Variants of a minibinder against a Mesorhizobium YbhB/YbcL family protein

The target is a YbhB/YbcL family Raf kinase inhibitor-like protein from an unclassified Mesorhizobium.

Target sequence: MAFTLTSPAFQNGQPIPDRHARRGDNLSPFLEWSDPPPGTRSYVLVMEDTDAPSQASRHWVVYDIGGDRRHLAEGRSSKARTEDLPHGFNDFGNLHYDGPDLHPGYKPHTYRFRLAALGIANLPIGPEPDALVVWQAARENMLGEAELIGTYG

Starting minibinder sequence: SLEEAIAGRDEYFDELDAELLVLQDKFENAESEEDEERYRAAIYRLNAIYNQFEQDFKAWLAEQQQ

Predicted starting complex, target first:
């Protein structure tokens, strides 16, 4: 079985509901995953806008997600509920989730949720890291990666 | 009226959001695999209802622009 990332909020390749957009409720979506690589000790999650400049469009950066977890509840990374879940700075300058920011009905963007399964329990990085630091550390320790694609716009 | 339709939508979304919060709490606190799966299924079902209504309402709004 393949390492798989899914959400009840949208199917892969399908639109992200407005309540997960900045103009809606800006709630982080419920995510769940299955069949992580053997030996997984932690996860890193990054959400990227793939239609934006490569360094300017990360919306959600989470690290040190415990290796026995199989989900993140809706709103777990929203501003009021980020406790006990380490975040890096997203490209809005925040240590939480910020959803798609495009006007509905204008050219849609594609958003990529990337979940890296790691063989270590904690990333060897300092506090409040930026997204690039988190992802590069994740890649150095990665056992596998799962992705989920959503659109917005 | 359009205003009444939007208010009704918002009220319905508030009701669905409240139910989702309750279901997530029950899911996270489930004491058996049977209960956990029951609440997971309910969360998926409620999201599908929410999304279908949102899509239907957007289609209706687009028709009102005609």
């Amino acid at each position: 079985m393949a390492f798989t990332l899914t959400s009840p909020a949208f199917q892969n390749g399908q639109p992200i509901p407005d309540r997960h957009a900045r103009r809606g409720d800006n709630l982080s979506p419920f995510l769940e995953w299955s069949d992580p690589p053997p030996g997984t000790r932690s996860y890193v999650l990054v959400m990227e806008d793939t239609d934006a400049p490569s360094q300017a469009s990360r919306h959600w950066v989470v690290y040190d997600i415990g290796g026995d977890r199989r989900h993140l509840a809706e709103g777990r990374s929203s501003k009021a509920r980020t406790e006990d879940l380490p975040h890096g700075f997203n490209d809005f300058g925040n240590l939480h989730y910020d959803g798609p920011d495009l006007h509905p009905g204008y050219k849609p963007h594609t958003y990529r949720f990337r979940l890296a399964a790691l063989g270590i329990a904690n990333l060897p990085i300092g506090p409040e890291p930026d997204a690039l630091v988190v992802w590069q550390a994740a890649r150095e320790n990665m056992l596998g990666e799962a992705e989920l694609i959503g659109t917005y716009g | 009226s359009l205003e009444e339709a939007i208010a009704g939508r918002d009220e319905y979304f508030d009701e669905l959001d409240a139910e989702l919060l309750v279901l997530q709490d029950k899911f996270e606190n489930a004491e058996s695999e049977e209960d956990e799966e029951r609440y997971r299924a309910a969360i998926y079902r409620l999201n599908a209802i929410y999304n279908q209504f949102e899509q239907d309402f957007k289609a209706w709004l687009a028709e009102q622009q005609q």

All structures and binding outcomes described here are computed predictions, and none comes from a laboratory measurement.

The first variant carries E54A, in the binder's second helix, and ranks far lower than the starting design. Glu54 lies against the target's Asp18 and hydrogen bonds to its backbone, even though both side chains are negative. With alanine, the binder cannot be placed on the target with confidence. The reach and hydrogen bonding of glutamate seem to outweigh the cost of the neighboring like charge.

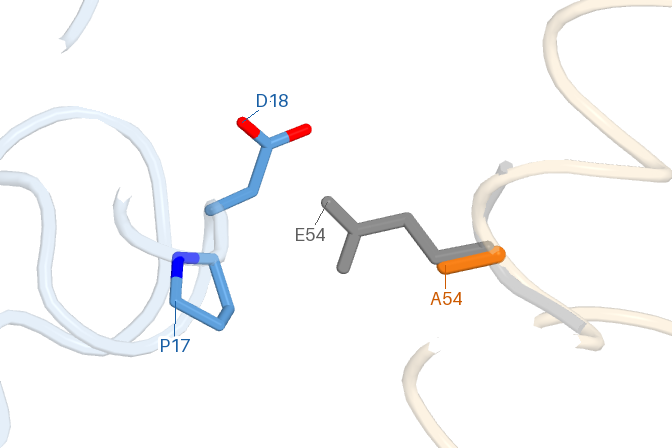
E54A laid onto the earlier design's pose, with the old side chain in gray, the new one in orange, and target residues Pro17 and Asp18 in blue. The close-ups each come from a single predicted structure, whose polar contacts are dashed; the text goes by what most predictions agree on, which may be fewer bonds.

R40H, also made in the starting design, is predicted to bind much more weakly. Arg40, in the second helix, forms a salt bridge with Glu32 on a strand of the target, whereas the histidine variant has no reliable bound arrangement. Histidine is shorter and mostly uncharged at neutral pH, so it probably cannot sustain that ion pair.

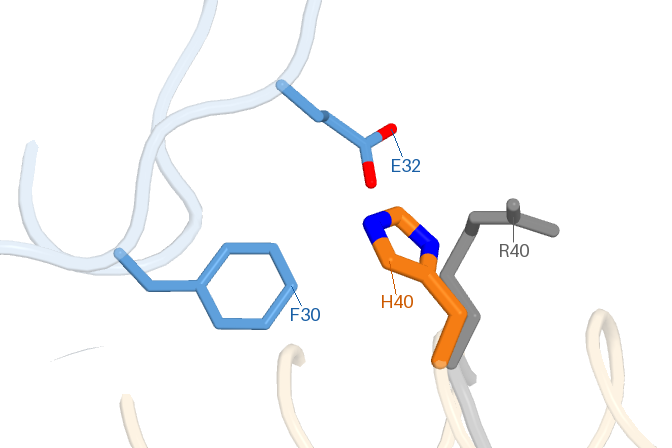
R40H laid onto the earlier design's pose, beside target residues Phe30 and Glu32.

With N47I, the design ranks far higher and becomes the current lead. Asn47, in the second helix, touches the target's Pro8 and hydrogen bonds to its Arg19. Isoleucine gives up that bond and rests against both Pro8 and Ala9. Elsewhere, binder Arg40 settles against target Glu32, while binder Tyr44 loses its packing on that residue and binder Glu54 loses its bond to the target's Asp18 backbone. The likely source of the gain is the match between a hydrophobic side chain and a nonpolar stretch of target loop.

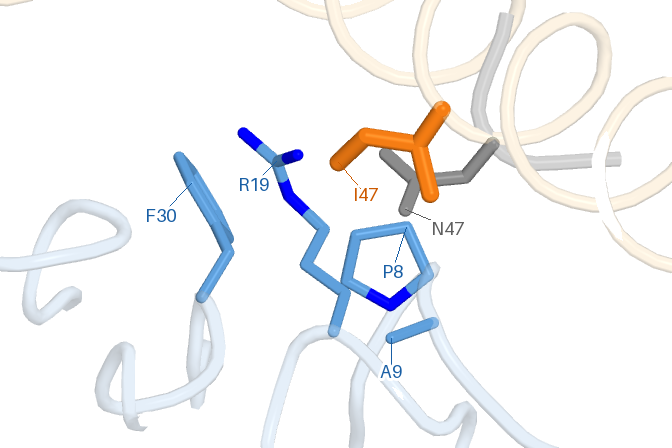
N47I with target residues Pro8, Ala9, Arg19 and Phe30.

The mutation L20H, in the first helix, ranks lower than the current lead. Leu20 leans on the target's Glu74, and histidine keeps that contact while adding a hydrogen bond. However, binder Gln24 no longer packs against Glu74, and binder Glu28 loses its hydrogen bond and packing with target His71. The new bond apparently does not repay the disturbance further along the helix.

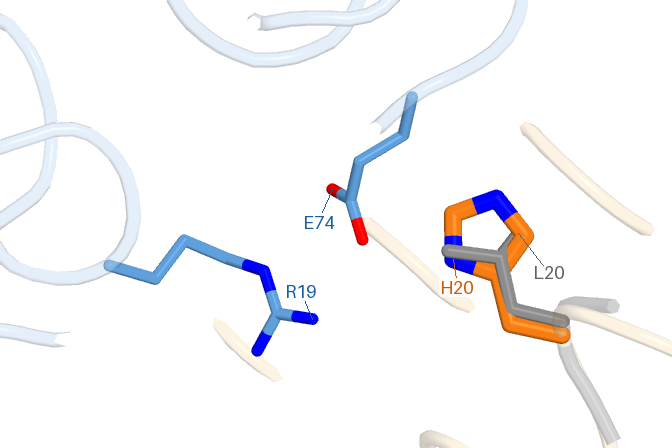
L20H with target residues Arg19 and Glu74.

Predicted binding is much weaker with I43F. Ile43, in the second helix, sits against the target's Phe30, and with phenylalanine in its place no convincing complex emerges. Although aromatic rings often pair well, the space here may be too small for another ring.

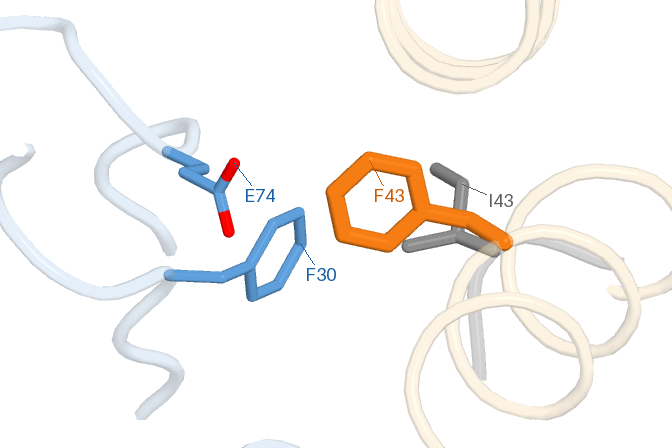
I43F laid onto the earlier design's pose, beside target residues Phe30 and Glu74.

A7K leaves the ranking essentially unchanged and is not carried forward. Neither alanine nor lysine at this early position in the first helix makes a lasting contact with the target, so the added charge presumably has no partner.

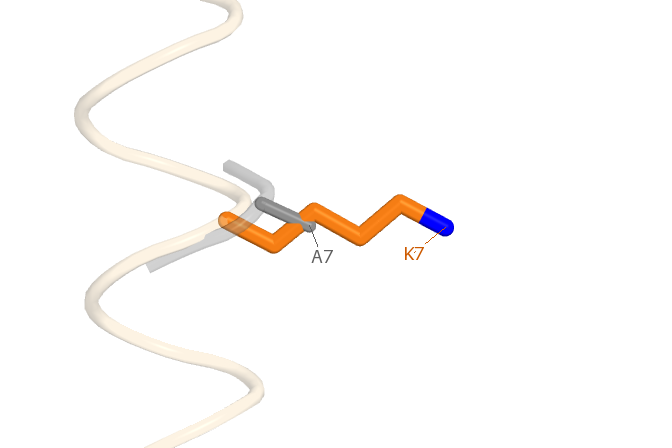
A7K, with no target residue close enough to be drawn.

The I47E variant ranks far below the current lead. Binder Ile47 covers the target's Pro8 and Ala9, while glutamate leaves the binder's placement uncertain. A carboxylate is costly to strip of water against a nonpolar surface. The results with asparagine, isoleucine and glutamate together suggest that this site prefers a hydrophobic side chain.

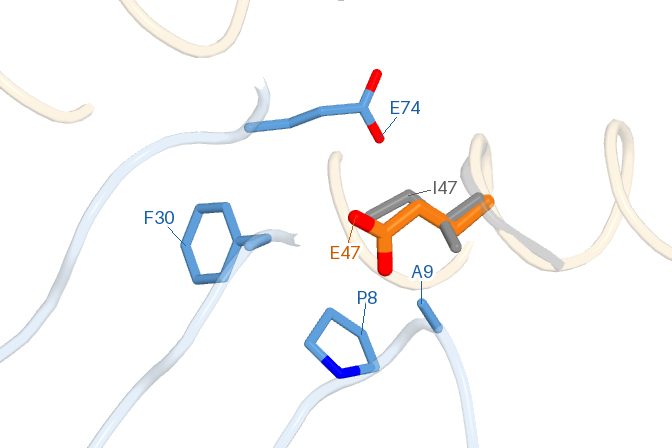
I47E laid onto the earlier design's pose, beside target residues Pro8, Ala9, Phe30 and Glu74.

D17Q, in the first helix, is predicted to bind more tightly, making D17Q/N47I the current lead. Asp17 forms a salt bridge with the target's Arg19 but also sits near its negatively charged Glu74. Glutamine instead hydrogen bonds to target Asp25 and lies against target Leu27. The second helix adjusts too: Ile47 reaches the target's Phe30, and although Tyr50 loses its hydrogen bond to target Arg19, Asn51 gains one to that residue and Glu54 gains one to its backbone. A neutral amide plausibly suits this acidic neighborhood because it can donate hydrogen bonds without being repelled.

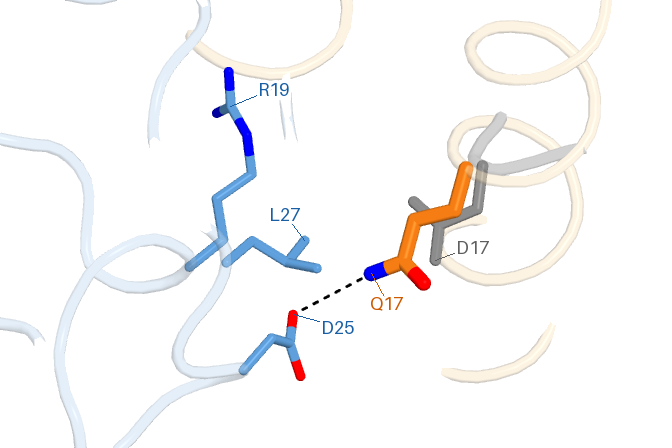
D17Q with target residues Arg19, Asp25 and Leu27.

Introducing Y44S puts the design far lower in the ranking. Tyr44, in the second helix, rests on the target's Pro8 and hydrogen bonds to its Glu32. Serine holds no consistent contact, and the binder adopts a different position on the target. It retains a hydroxyl group but is probably too short to deliver it to Glu32.

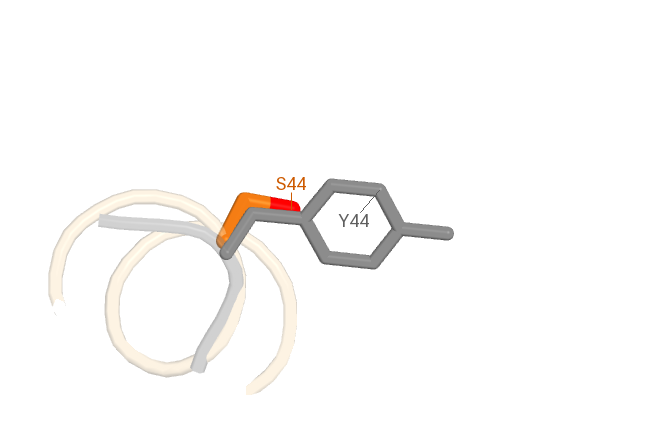
Y44S with the old binder laid onto the new pose and no target residue close enough to be drawn.

Y44V is also predicted to bind much more weakly than the current lead. Valine keeps neither of tyrosine's contacts with target Pro8 and Glu32, and the binder again sits differently. Since neither a small polar nor a small hydrophobic residue serves, the position seems to need the reach of the ring, perhaps together with its hydroxyl.

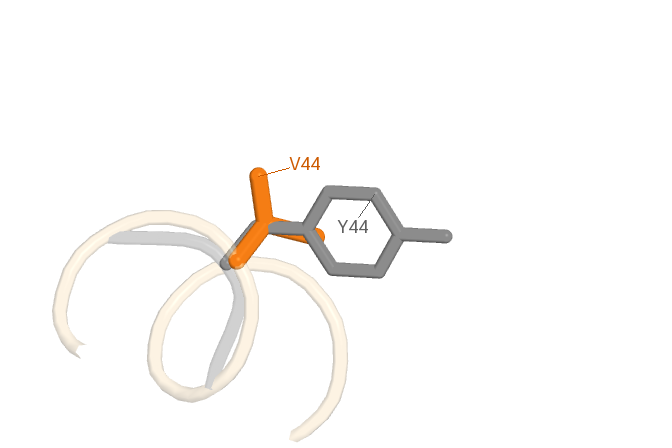
Y44V with the old binder laid onto the new pose and no target residue near enough to show.

For K58I, the ranking is far lower. Lys58, late in the second helix, forms a salt bridge with the target's Asp18, which isoleucine only grazes. A branched hydrocarbon has little to offer an aspartate, and the lost charge pairing is the likely cause.

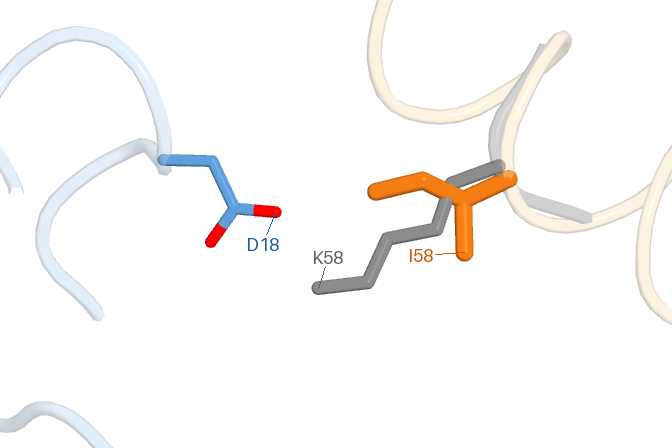
K58I with target residue Asp18.

Q24F, in the first helix, greatly weakens predicted binding. Gln24 fits against the target's Phe30, Ala73 and Glu74 and hydrogen bonds to the Glu74 backbone. Phenylalanine touches the same residues but cannot make that bond. Binder Tyr44 gains packing on target Glu32, but the binder's Leu20, Arg40 and Ile47 lose theirs on the target's Glu74, Glu32 and Ala9, respectively. The ring appears both to remove a polar anchor and to unsettle the wider fit.

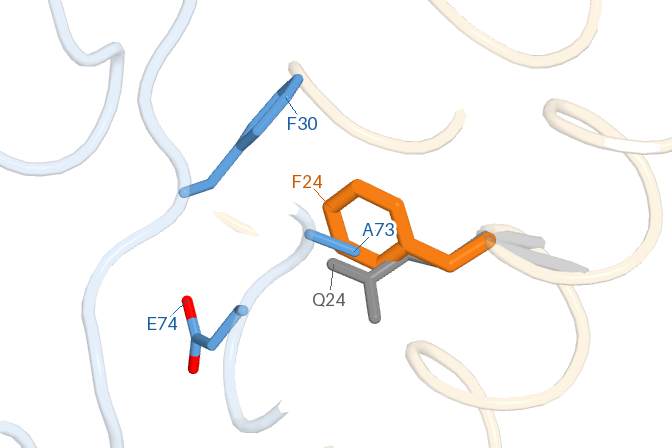
Q24F with target residues Phe30, Ala73 and Glu74.

The Q24N variant likewise ranks far lower than the current lead. Of glutamine's contacts, asparagine keeps only the one with target Ala73, and a new salt bridge from binder Glu28 to target Arg69 does not compensate. The amide group is the same, but a side chain shorter by one methylene apparently cannot reach the target's Glu74 backbone.

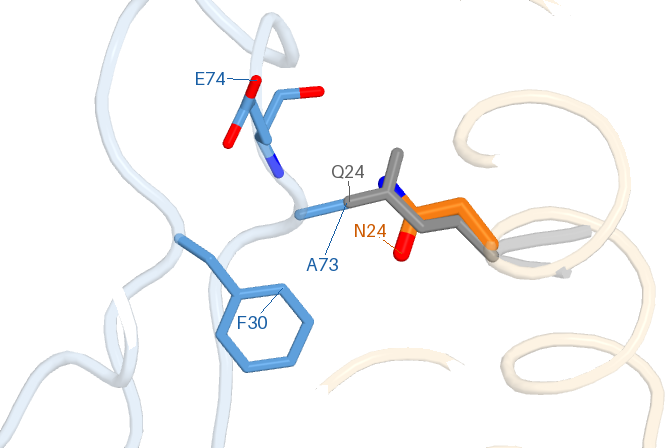
Q24N with target residues Phe30, Ala73 and Glu74.

With Q24H, binding is again predicted to be much weaker. Histidine preserves the packing against target Phe30, Ala73 and Glu74, but not the backbone hydrogen bond. Binder Phe27 gains contact with target Phe30, while binder Leu20 leaves target Glu74 and binder Glu54 loses its hydrogen bond and salt bridge to target Arg19. Every replacement for Gln24 lacks the bond to the Glu74 backbone, which suggests that a precisely placed polar group matters more here than filling the space.

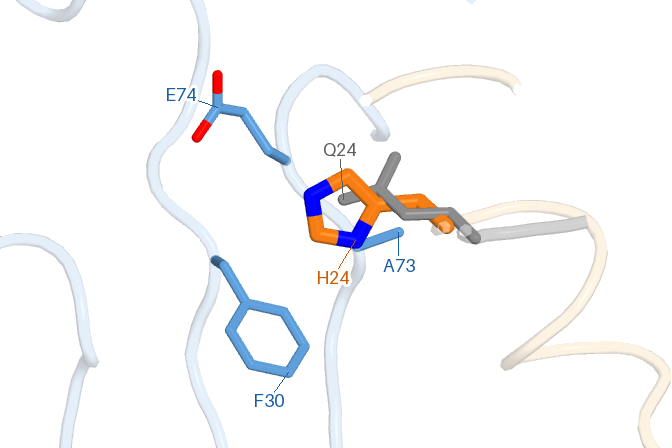
Q24H with target residues Phe30, Ala73 and Glu74.

E54I ranks lower. In the current lead, Glu54 forms a salt bridge with the target's Arg19 and a hydrogen bond to its backbone. Isoleucine makes neither and merely brushes target Pro17. Binder Gln17 also loses its bond to target Asp25, and binder Ile47 its contact with target Phe30, so the glutamate may help to position both helices.

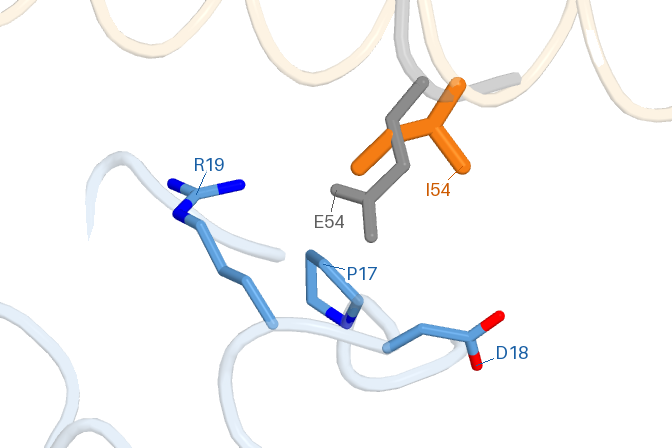
E54I with target residues Pro17, Asp18 and Arg19.

The charge reversal R45E is predicted to bind more tightly and joins D17Q and N47I in the current lead. Neither arginine nor glutamate at this second-helix position is in steady contact with the target, so the contacts do not explain the gain.

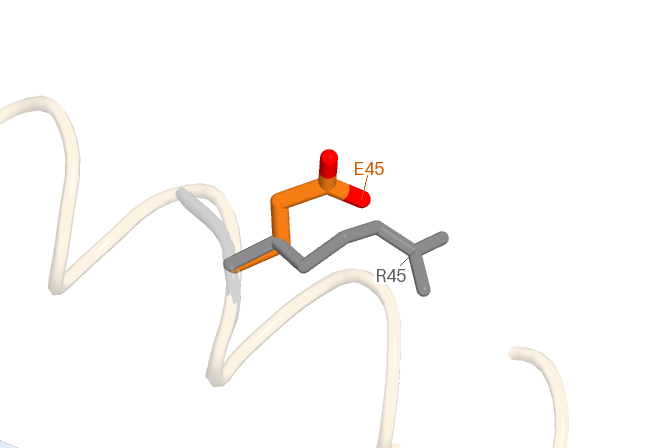
R45E, with no target residue close enough to be drawn.

I43V ranks about level with the current lead, which keeps its isoleucine. Valine lies against the target's Phe30 as isoleucine does, and binder Tyr44 now touches that ring as well. Set beside I43F, this suggests that the site accepts a slightly smaller aliphatic side chain more readily than a bulky aromatic one.

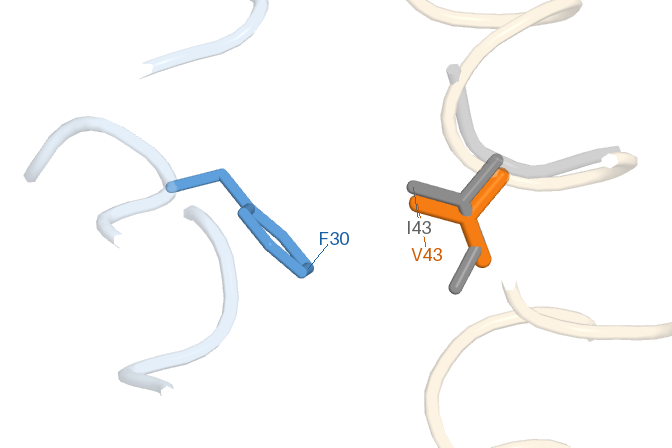
I43V with target residue Phe30.

E54F is predicted to bind more weakly than the current lead. Phenylalanine rests against the target's Asp18, giving up glutamate's salt bridge and backbone hydrogen bond with target Arg19. The salt bridge from binder Lys58 to Asp18 also disappears, as does the contact of binder Ile47 with target Phe30. Alanine, isoleucine and phenylalanine all fall short at position 54, which points to a need for polar interactions that nonpolar bulk does not meet.

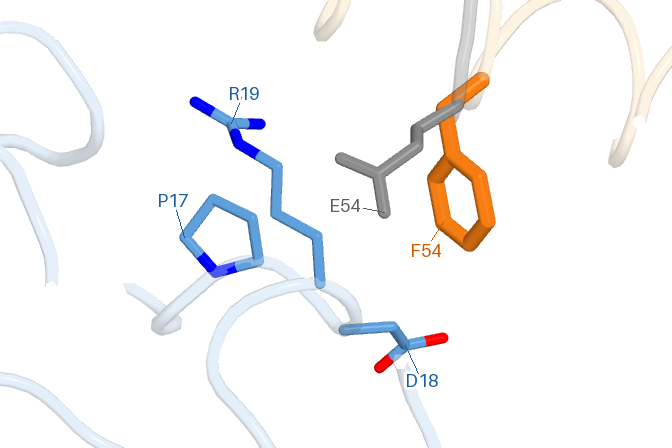
E54F with target residues Pro17, Asp18 and Arg19.

The best design of the series is D17Q/R45E/N47I. It ranks far higher than the starting design, and its interface is predicted with confidence.

Final sequence: SLEEAIAGRDEYFDELQAELLVLQDKFENAESEEDEERYRAAIYELIAIYNQFEQDFKAWLAEQQQ

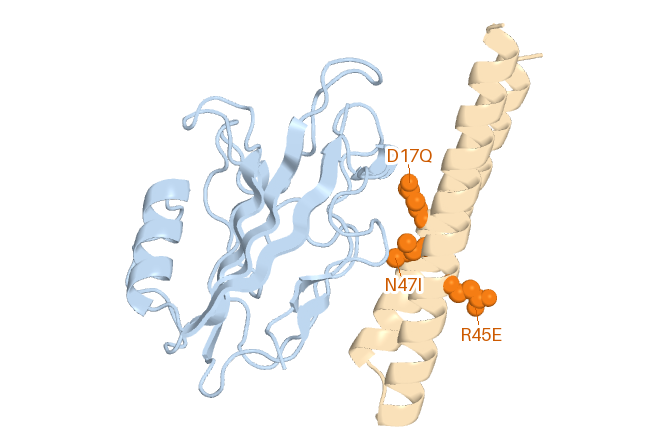
The whole final complex, with the target in pale blue, the binder in pale orange, and the side chains changed by D17Q/R45E/N47I as orange spheres.

Against this target, the predictions favor a small hydrophobic center surrounded by well-placed polar groups. At the center, binder position 47 does best with isoleucine against the target's Pro8, Ala9 and Phe30, and position 43 takes isoleucine or valine against Phe30. Tyrosine at position 44 spans the target's Pro8 and Glu32. On the first helix, the favored residues are glutamine at 24 to reach the target's Glu74 backbone, leucine at 20 to lie against Glu74, and neutral glutamine at 17 beside the target's Asp25.

The predictions also favor complementary charges along the second helix, pairing binder Arg40 with target Glu32, binder Glu54 with target Arg19, and binder Lys58 with target Asp18. Glutamate is preferred to arginine at position 45, without an evident contact to account for it. They disfavor uncharged replacements for the salt-bridging residues, an acid at 17 or 47, histidine at 20, a large ring at 43, small side chains at 44, and substitutes at 24 that forfeit the backbone hydrogen bond.